The target is a TLDc domain-containing protein from Coregonus.

Target sequence: MGGMDCSTSTLTVIRDNYGQVFGAFCPTTLRISLSYYGTGHTFLFSFSPQLQVYEWKFSNSFFVKGSPDYLAFGGGGGLFGLWLDDGLIHGRSQRCDTFDNDVLSSSDDFLINDLEVWAIS

Starting nanobody (VHH) binder, numbered sequentially rather than by an antibody scheme: QVQLVESGGGLVQPGGSLRLSCAASGFTISDYGMYWVRQAPGKGPEWLSHMLKGSGTTKYTDSVKGRFTISRDNAKNTLYLQMNSLKPDDTAVYYCVAGTWLSLGVRYWGQGTQVTVSS

Predicted structure:
Amino acid sequence: MGGMDCSTSTLTVIRDNYGQVFGAFCPTTLRISLSYYGTGHTFLFSFSPQLQVYEWKFSNSFFVKGSPDYLAFGGGGGLFGLWLDDGLIHGRSQRCDTFDNDVLSSSDDFLINDLEVWAIS
Amino acid sequence: QVQLVESGGGLVQPGGSLRLSCAASGFTISDYGMYWVRQAPGKGPEWLSHMLKGSGTTKYTDSVKGRFTISRDNAKNTLYLQMNSLKPDDTAVYYCVAGTWLSLGVRYWGQGTQVTVSS
């Protein structure tokens, strides 16, 4: 079971190899799924260079996707707002339709130095 | 006890080849995303190659594509990196890394093996 209770909101916080801090909030647990899930209360955030919050732009419903090969937040057009690989070692961030976000890290590709996942009920 | 032990590093001339091994114990490598990462002196870590847990698809950073090959032997619970056409810029400590997002951030790192490419 994806390691979380089914009614729990999840806050994912990353510090990458550039020292940048960013992440995602989703109103559900993180789990394996064949399709996107979550709600429009999902958002991305970055503290770099200053606090920015990227909320739903009502463009699509591509909030969270969990596959055996990756965990992603936000989508559209083959791009992901925040993409984390299967081992939480490598990540990507690109502007996606869901959140119209800036790239969250200093680069599209980053390594994950520290990662925290907080369950919020 | 979970452990990743790299071996096969050493001194090699430019243009040479090495095969790195990463022996895993305490877990089954096919259940994890498996990676090679290197760190040159005075530089940050550089992701090189990744074998995805689910599909087994292999990925490489541009600087090693065509020269390096990641592979695994599930029966021996061992990951490999075949490195060909080595350049002085490949000099670094090479690390084997294992992880899965289902364990919510638990990641295992080896101690690394030194590769030095020099005349």

All structures and binding changes described here are computational predictions, and none has been checked by experiment.

## Variant 1: G33Y

G33, in the binder's CDR1, makes only marginal contact with target D86. With G33Y in place, predicted binding is much weaker than for the starting design. The variant has no reliable bound pose, so no new contacts can be assigned. Glycine has no side chain, and a tyrosine ring may not fit this close to the target's D86 loop.

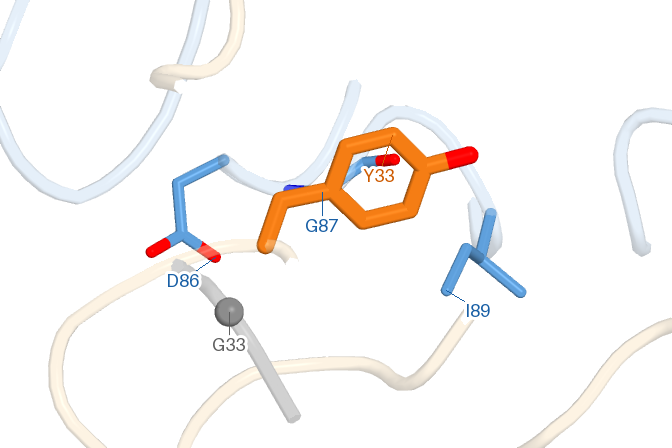
G33Y near target D86, G87 and I89, with the old residue in gray, the new one in orange and target residues in blue. The close-ups each come from a single predicted structure, whose polar contacts are dashed; the discussion ignores those that don't recur across predictions.

## Variant 2: L102W

Binder L102, in CDR3, rests against target I32. The L102W variant is predicted to keep about the strength of the current lead, still the starting design, and is not adopted.

Tryptophan contacts the same I32, so its larger surface apparently finds little more to bind. Elsewhere, binder W47 gains contact with target I89. Binder Y35 loses its packing against target D85, and binder R107 loses its packing against target L88 and its hydrogen bond to the N113 backbone.

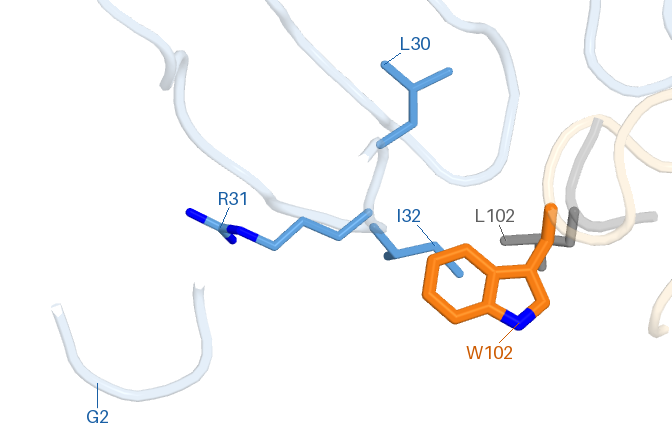
L102W with target L30, R31 and I32.

## Variant 3: R107Y

R107, in the binder's CDR3, hydrogen-bonds to the backbone of target L88, I112 and N113 and lies against L88, I89 and I112. In this model, R107Y appears to leave the nanobody worse at binding the target. Its placement is uncertain. A rigid tyrosine probably cannot replace arginine's combination of a flexible hydrocarbon stem and a tip that donates several hydrogen bonds.

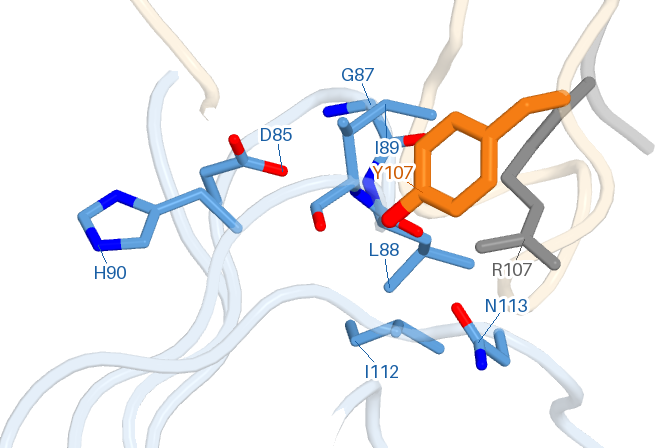
R107Y, laid onto the earlier design's pose, with target L88, I89, I112 and N113.

## Variant 4: R107D

R107D places a short acidic residue where the binder's arginine reaches the backbone of target L88, I112 and N113. Predicted binding is weaker than for the current lead, and no dependable pose emerges. Aspartate has less reach and cannot donate hydrogen bonds to backbone carbonyls, which may account for the loss.

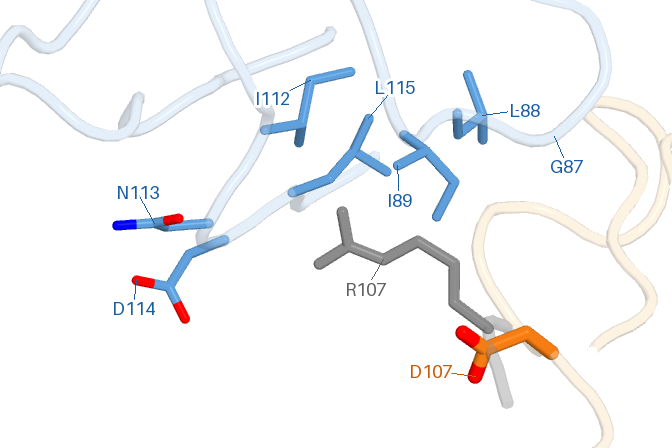
R107D with target L88, I89, I112 and N113.

## Variant 5: G33F

G33F puts phenylalanine in place of the binder glycine that grazes target D86. The modelled interaction loses a great deal of strength against the current lead, and the binding geometry is unresolved. Phenylalanine lacks tyrosine's hydroxyl yet fares similarly, which points to the bulk of the ring as the difficulty.

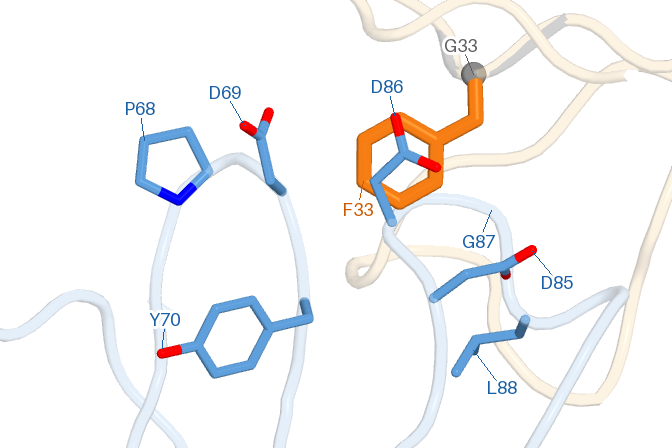
G33F, laid onto the earlier design's pose, with target D69, D85, D86 and G87.

## Variant 6: G99D

Binder G99, in CDR3, sits at the edge of contact with target D86 and G87. In this model, G99D appears to leave the nanobody far worse at binding, with no well-defined complex. An added side chain may crowd the target loop or restrict the shape of CDR3, and a negative charge near target D86 could add repulsion.

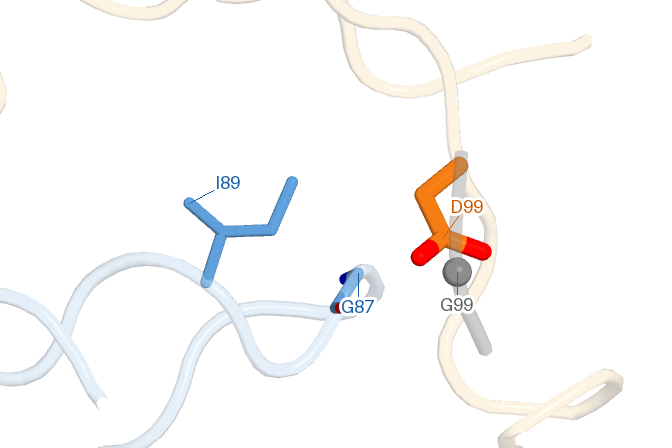
G99D with target G87 and I89.

## Variant 7: G99Q

G99Q gives the same binder glycine, beside target D86 and G87, a neutral polar side chain. With this mutation, predicted binding is weaker than for the current lead, and the pose is again uncertain. Because glutamine is uncharged, repulsion alone is unlikely to explain the sensitivity of this position. Limited space or a need for glycine's flexibility would fit both substitutions.

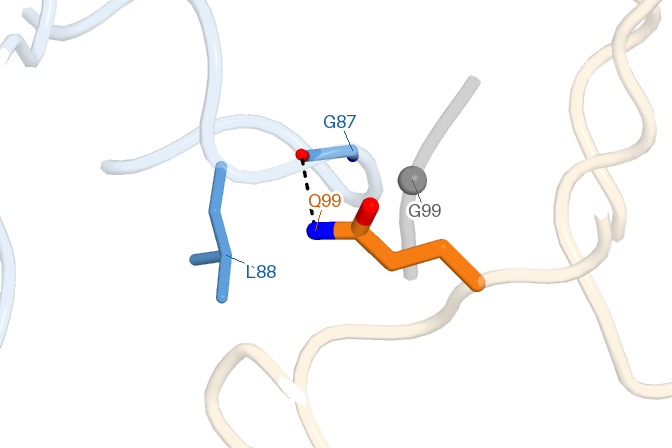
G99Q with target G87 and L88.

## Variant 8: K59H+R107E

Binder K59, in CDR2, has no persistent target contact, whereas binder R107 engages target L88, I89, I112 and N113. The K59H+R107E variant is predicted to lose strength against the current lead. It cannot be placed reliably, and the effects of its mutations cannot be separated. Losing the arginine's hydrogen bonds is a plausible cause, given the other substitutions at 107, but K59H may also contribute.

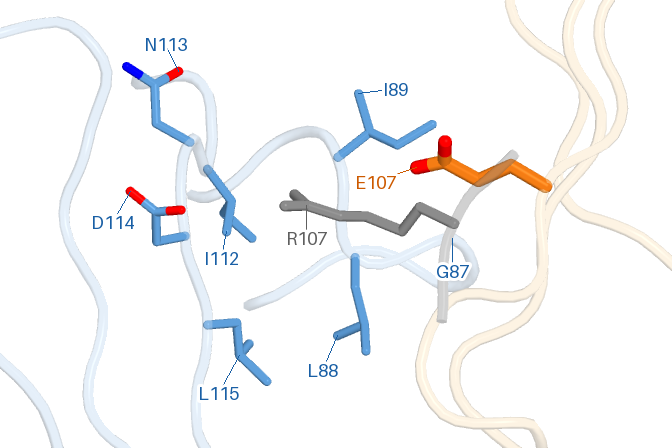
R107E with target L88, I89, I112 and N113.

## Variant 9: G33R

G33R introduces a positive charge at the binder glycine bordering target D86. In this model, the mutation appears to leave the nanobody worse at binding, and no trustworthy pose is found. The decline is smaller than with the aromatic residues, but any attraction to the aspartate seems insufficient to offset the added bulk.

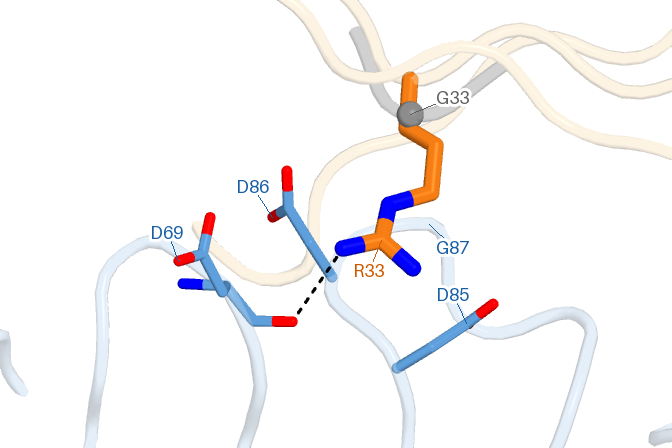
G33R with target D69, D85, D86 and G87.

## Variant 10: R107S

R107S replaces the binder arginine that spans target L88, I89, I112 and N113 with a small polar residue. Predicted binding is weaker than for the current lead, with no settled geometry. Serine is neither bulky nor acidic, so the common problem at this position is probably the loss of arginine's reach and hydrogen bonding.

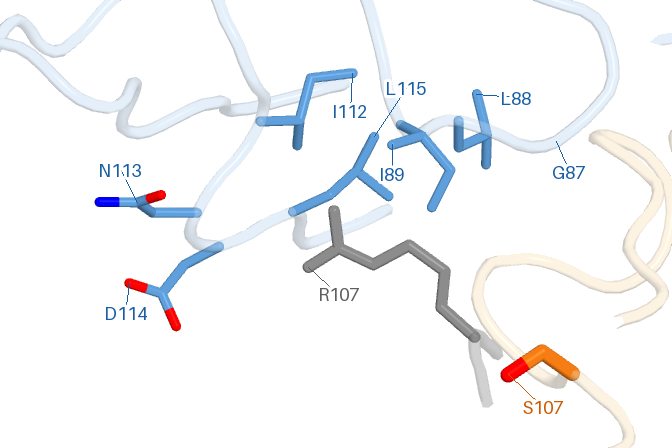
R107S with target L88, I89, I112 and N113.

## Variant 11: G54S

Binder G54, in CDR2, hydrogen-bonds through its backbone to target D69. The modelled interaction of the G54S variant gains greatly in strength, and it becomes the current lead.

Serine keeps the backbone bond and adds contact with target P68. A small side chain probably fills unused space beside the proline, and it may also steady CDR2. The gain comes even though binder Y35 and R107 lose their packing against target D85 and L88, respectively.

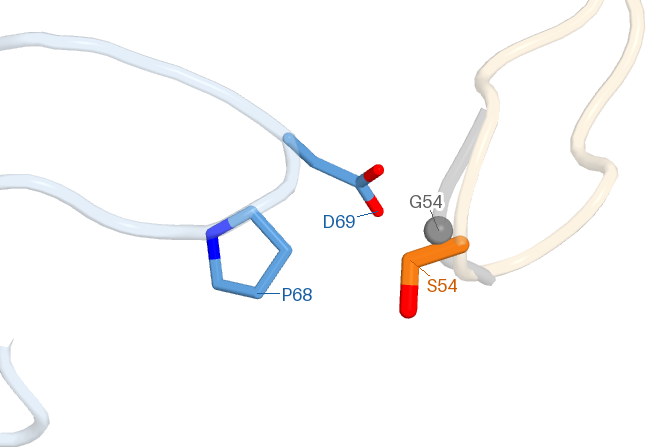
G54S with target P68 and D69.

## Variant 12: L104P

L104, in the binder's CDR3, contacts target V117. In this model, L104P appears to leave the nanobody far better at binding than the G54S lead, and both mutations are carried forward.

Proline retains the V117 contact and also meets target L88. Its compact nonpolar ring suits these hydrophobic side chains, and its constrained backbone may help hold CDR3 in the bound shape.

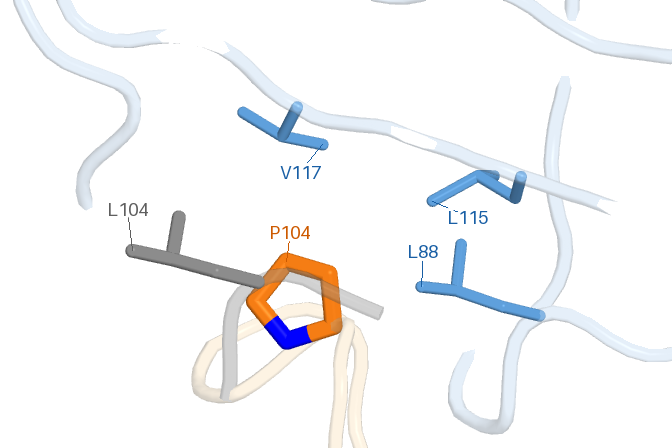
L104P with target L88, L115 and V117.

## Variant 13: G99Q

G99Q is now made on the G54S+L104P lead, where binder G99 still only brushes target D86 and G87. With glutamine in place, predicted binding is much weaker than for that lead.

This time the contacts can be read. Q99 lies against target G87, but binder Y35 loses its hydrogen bond to target D86, binder W47 loses contact with target L111, and binder P104 loses contact with target L88. The side chain seems to make a local contact by displacing the surrounding interface, consistent with a shortage of room.

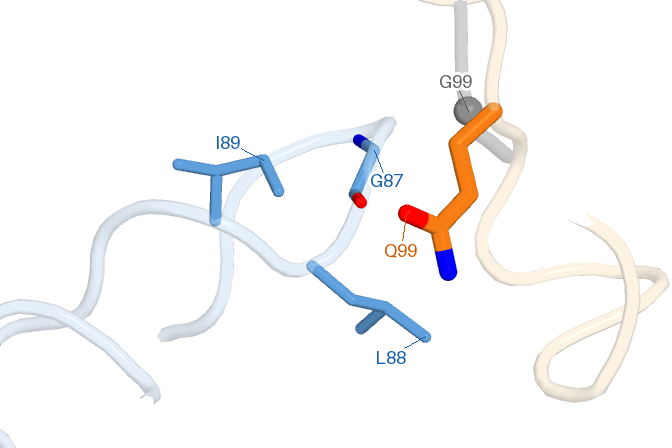
G99Q with target G87, L88 and I89.

## Variant 14: G33K

G33K places lysine at the binder glycine that lightly contacts target D86. The predicted interaction loses much of its strength against the current lead, and no credible pose is obtained. Aromatic and basic residues have now both been unfavorable here, suggesting that size matters more than charge.

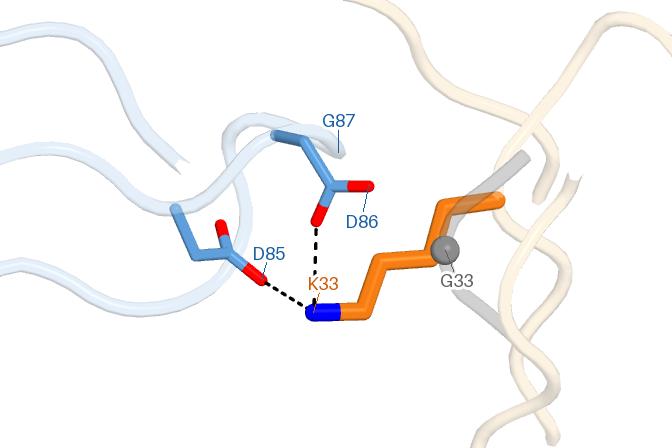
G33K with target D85, D86 and G87.

## Variant 15: L52M+V106T

Binder L52, in CDR2, lies against target D69 and D86, while binder V106, in CDR3, has no consistent target contact. In this model, L52M+V106T appears to leave the nanobody better at binding, and both mutations join the current lead.

M52 keeps the leucine's contacts and extends to target W83, while T106 still makes no stable contact. Methionine's longer, flexible chain suits packing against an aromatic ring and offers a likely explanation. Neither mutation is tested alone, however, so an indirect contribution from T106 remains possible.

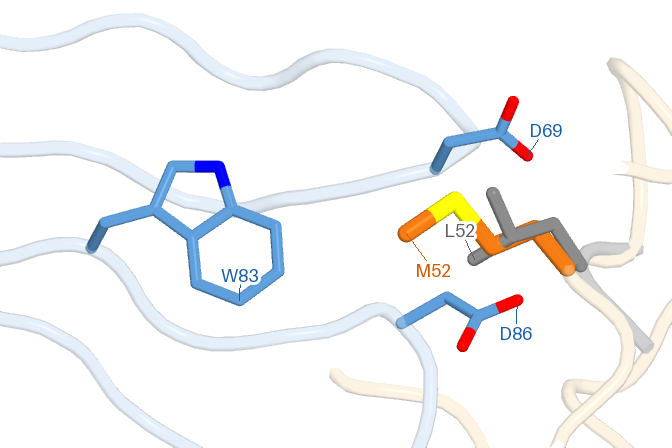
L52M with target D69, W83 and D86.

## Variant 16: M52S+T100S

Binder M52 contacts target D69, W83 and D86, and binder T100, in CDR3, skims target D86, G87 and L88. With M52S+T100S in place, predicted binding is weaker than for the current lead, which is retained.

S52 reaches only target D69, and S100 keeps the threonine's marginal contacts. Binder K53 also loses its backbone hydrogen bond to target D69, and binder P104 loses contact with target L88. Shortening residue 52 probably removes useful packing, although T100S may share responsibility.

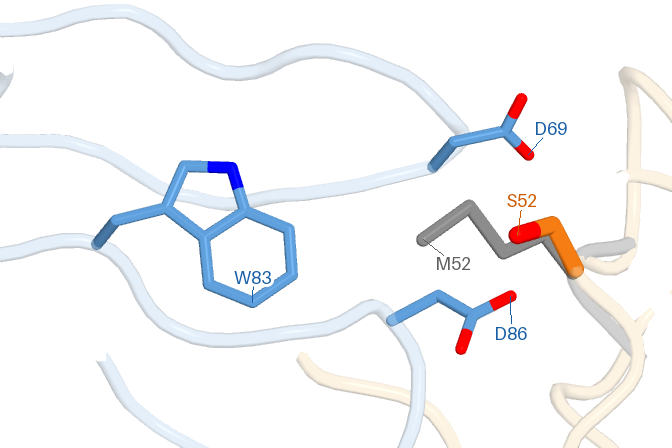
M52S with target D69, W83 and D86.

## Overall design and interface preferences

The best design is L52M+G54S+L104P+V106T. It is predicted to bind far more strongly than the starting nanobody, and its interface is modelled with confidence.

Final sequence: QVQLVESGGGLVQPGGSLRLSCAASGFTISDYGMYWVRQAPGKGPEWLSHMMKSSGTTKYTDSVKGRFTISRDNAKNTLYLQMNSLKPDDTAVYYCVAGTWLSPGTRYWGQGTQVTVSS

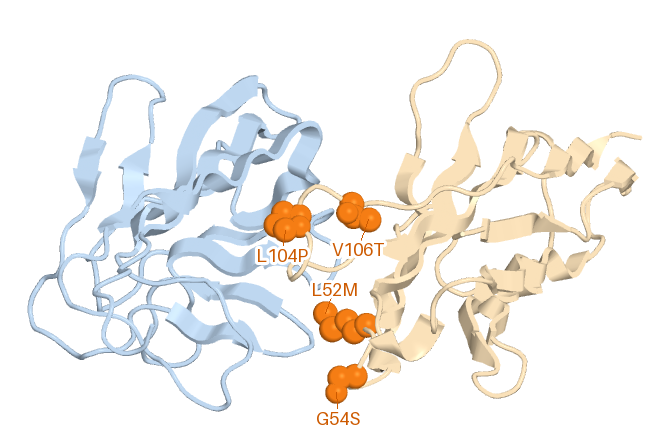
The final complex, with the target in pale blue, the binder in pale orange and the side chains that differ from the start as orange spheres.

The predictions favor a binder that combines hydrogen bonds to the target's acidic loops with nonpolar packing around them. Binder Y35 hydrogen-bonds to target D85, D86 and the G87 backbone, and binder H50 bonds to D86. The backbone of binder residues 53 to 55 and the S55 side chain engage target D69. Binder W101 lies among target L30, R31, I32, G66, Y70, L71, D86 and L88 and bonds to the backbone of S67, Y70 and D86. Binder W47 covers target I89 and L111. Y35, W47, H50, K53, S55 and W101 are never mutated, so their importance is inferred from contacts alone.

Among the tested binder positions, the largest predicted gains come from compact residues: serine at 54 beside target P68, and proline at 104 against target L88 and V117. A long, flexible nonpolar residue at 52 appears to suit target W83, though that evidence comes from paired mutations. Leucine is sufficient at 102 against target I32. Arginine is preferred at 107, where in the final design it bonds to the target's L88 backbone and rests against I89.

The predictions disfavor aromatic, acidic or small polar replacements for binder R107. They also favor keeping binder G33 and G99, where every side chain tried lowers predicted binding, although very small ones are untested. These glycines make little contact, but they appear to let the binder sit close to the target's D86–G87 loop.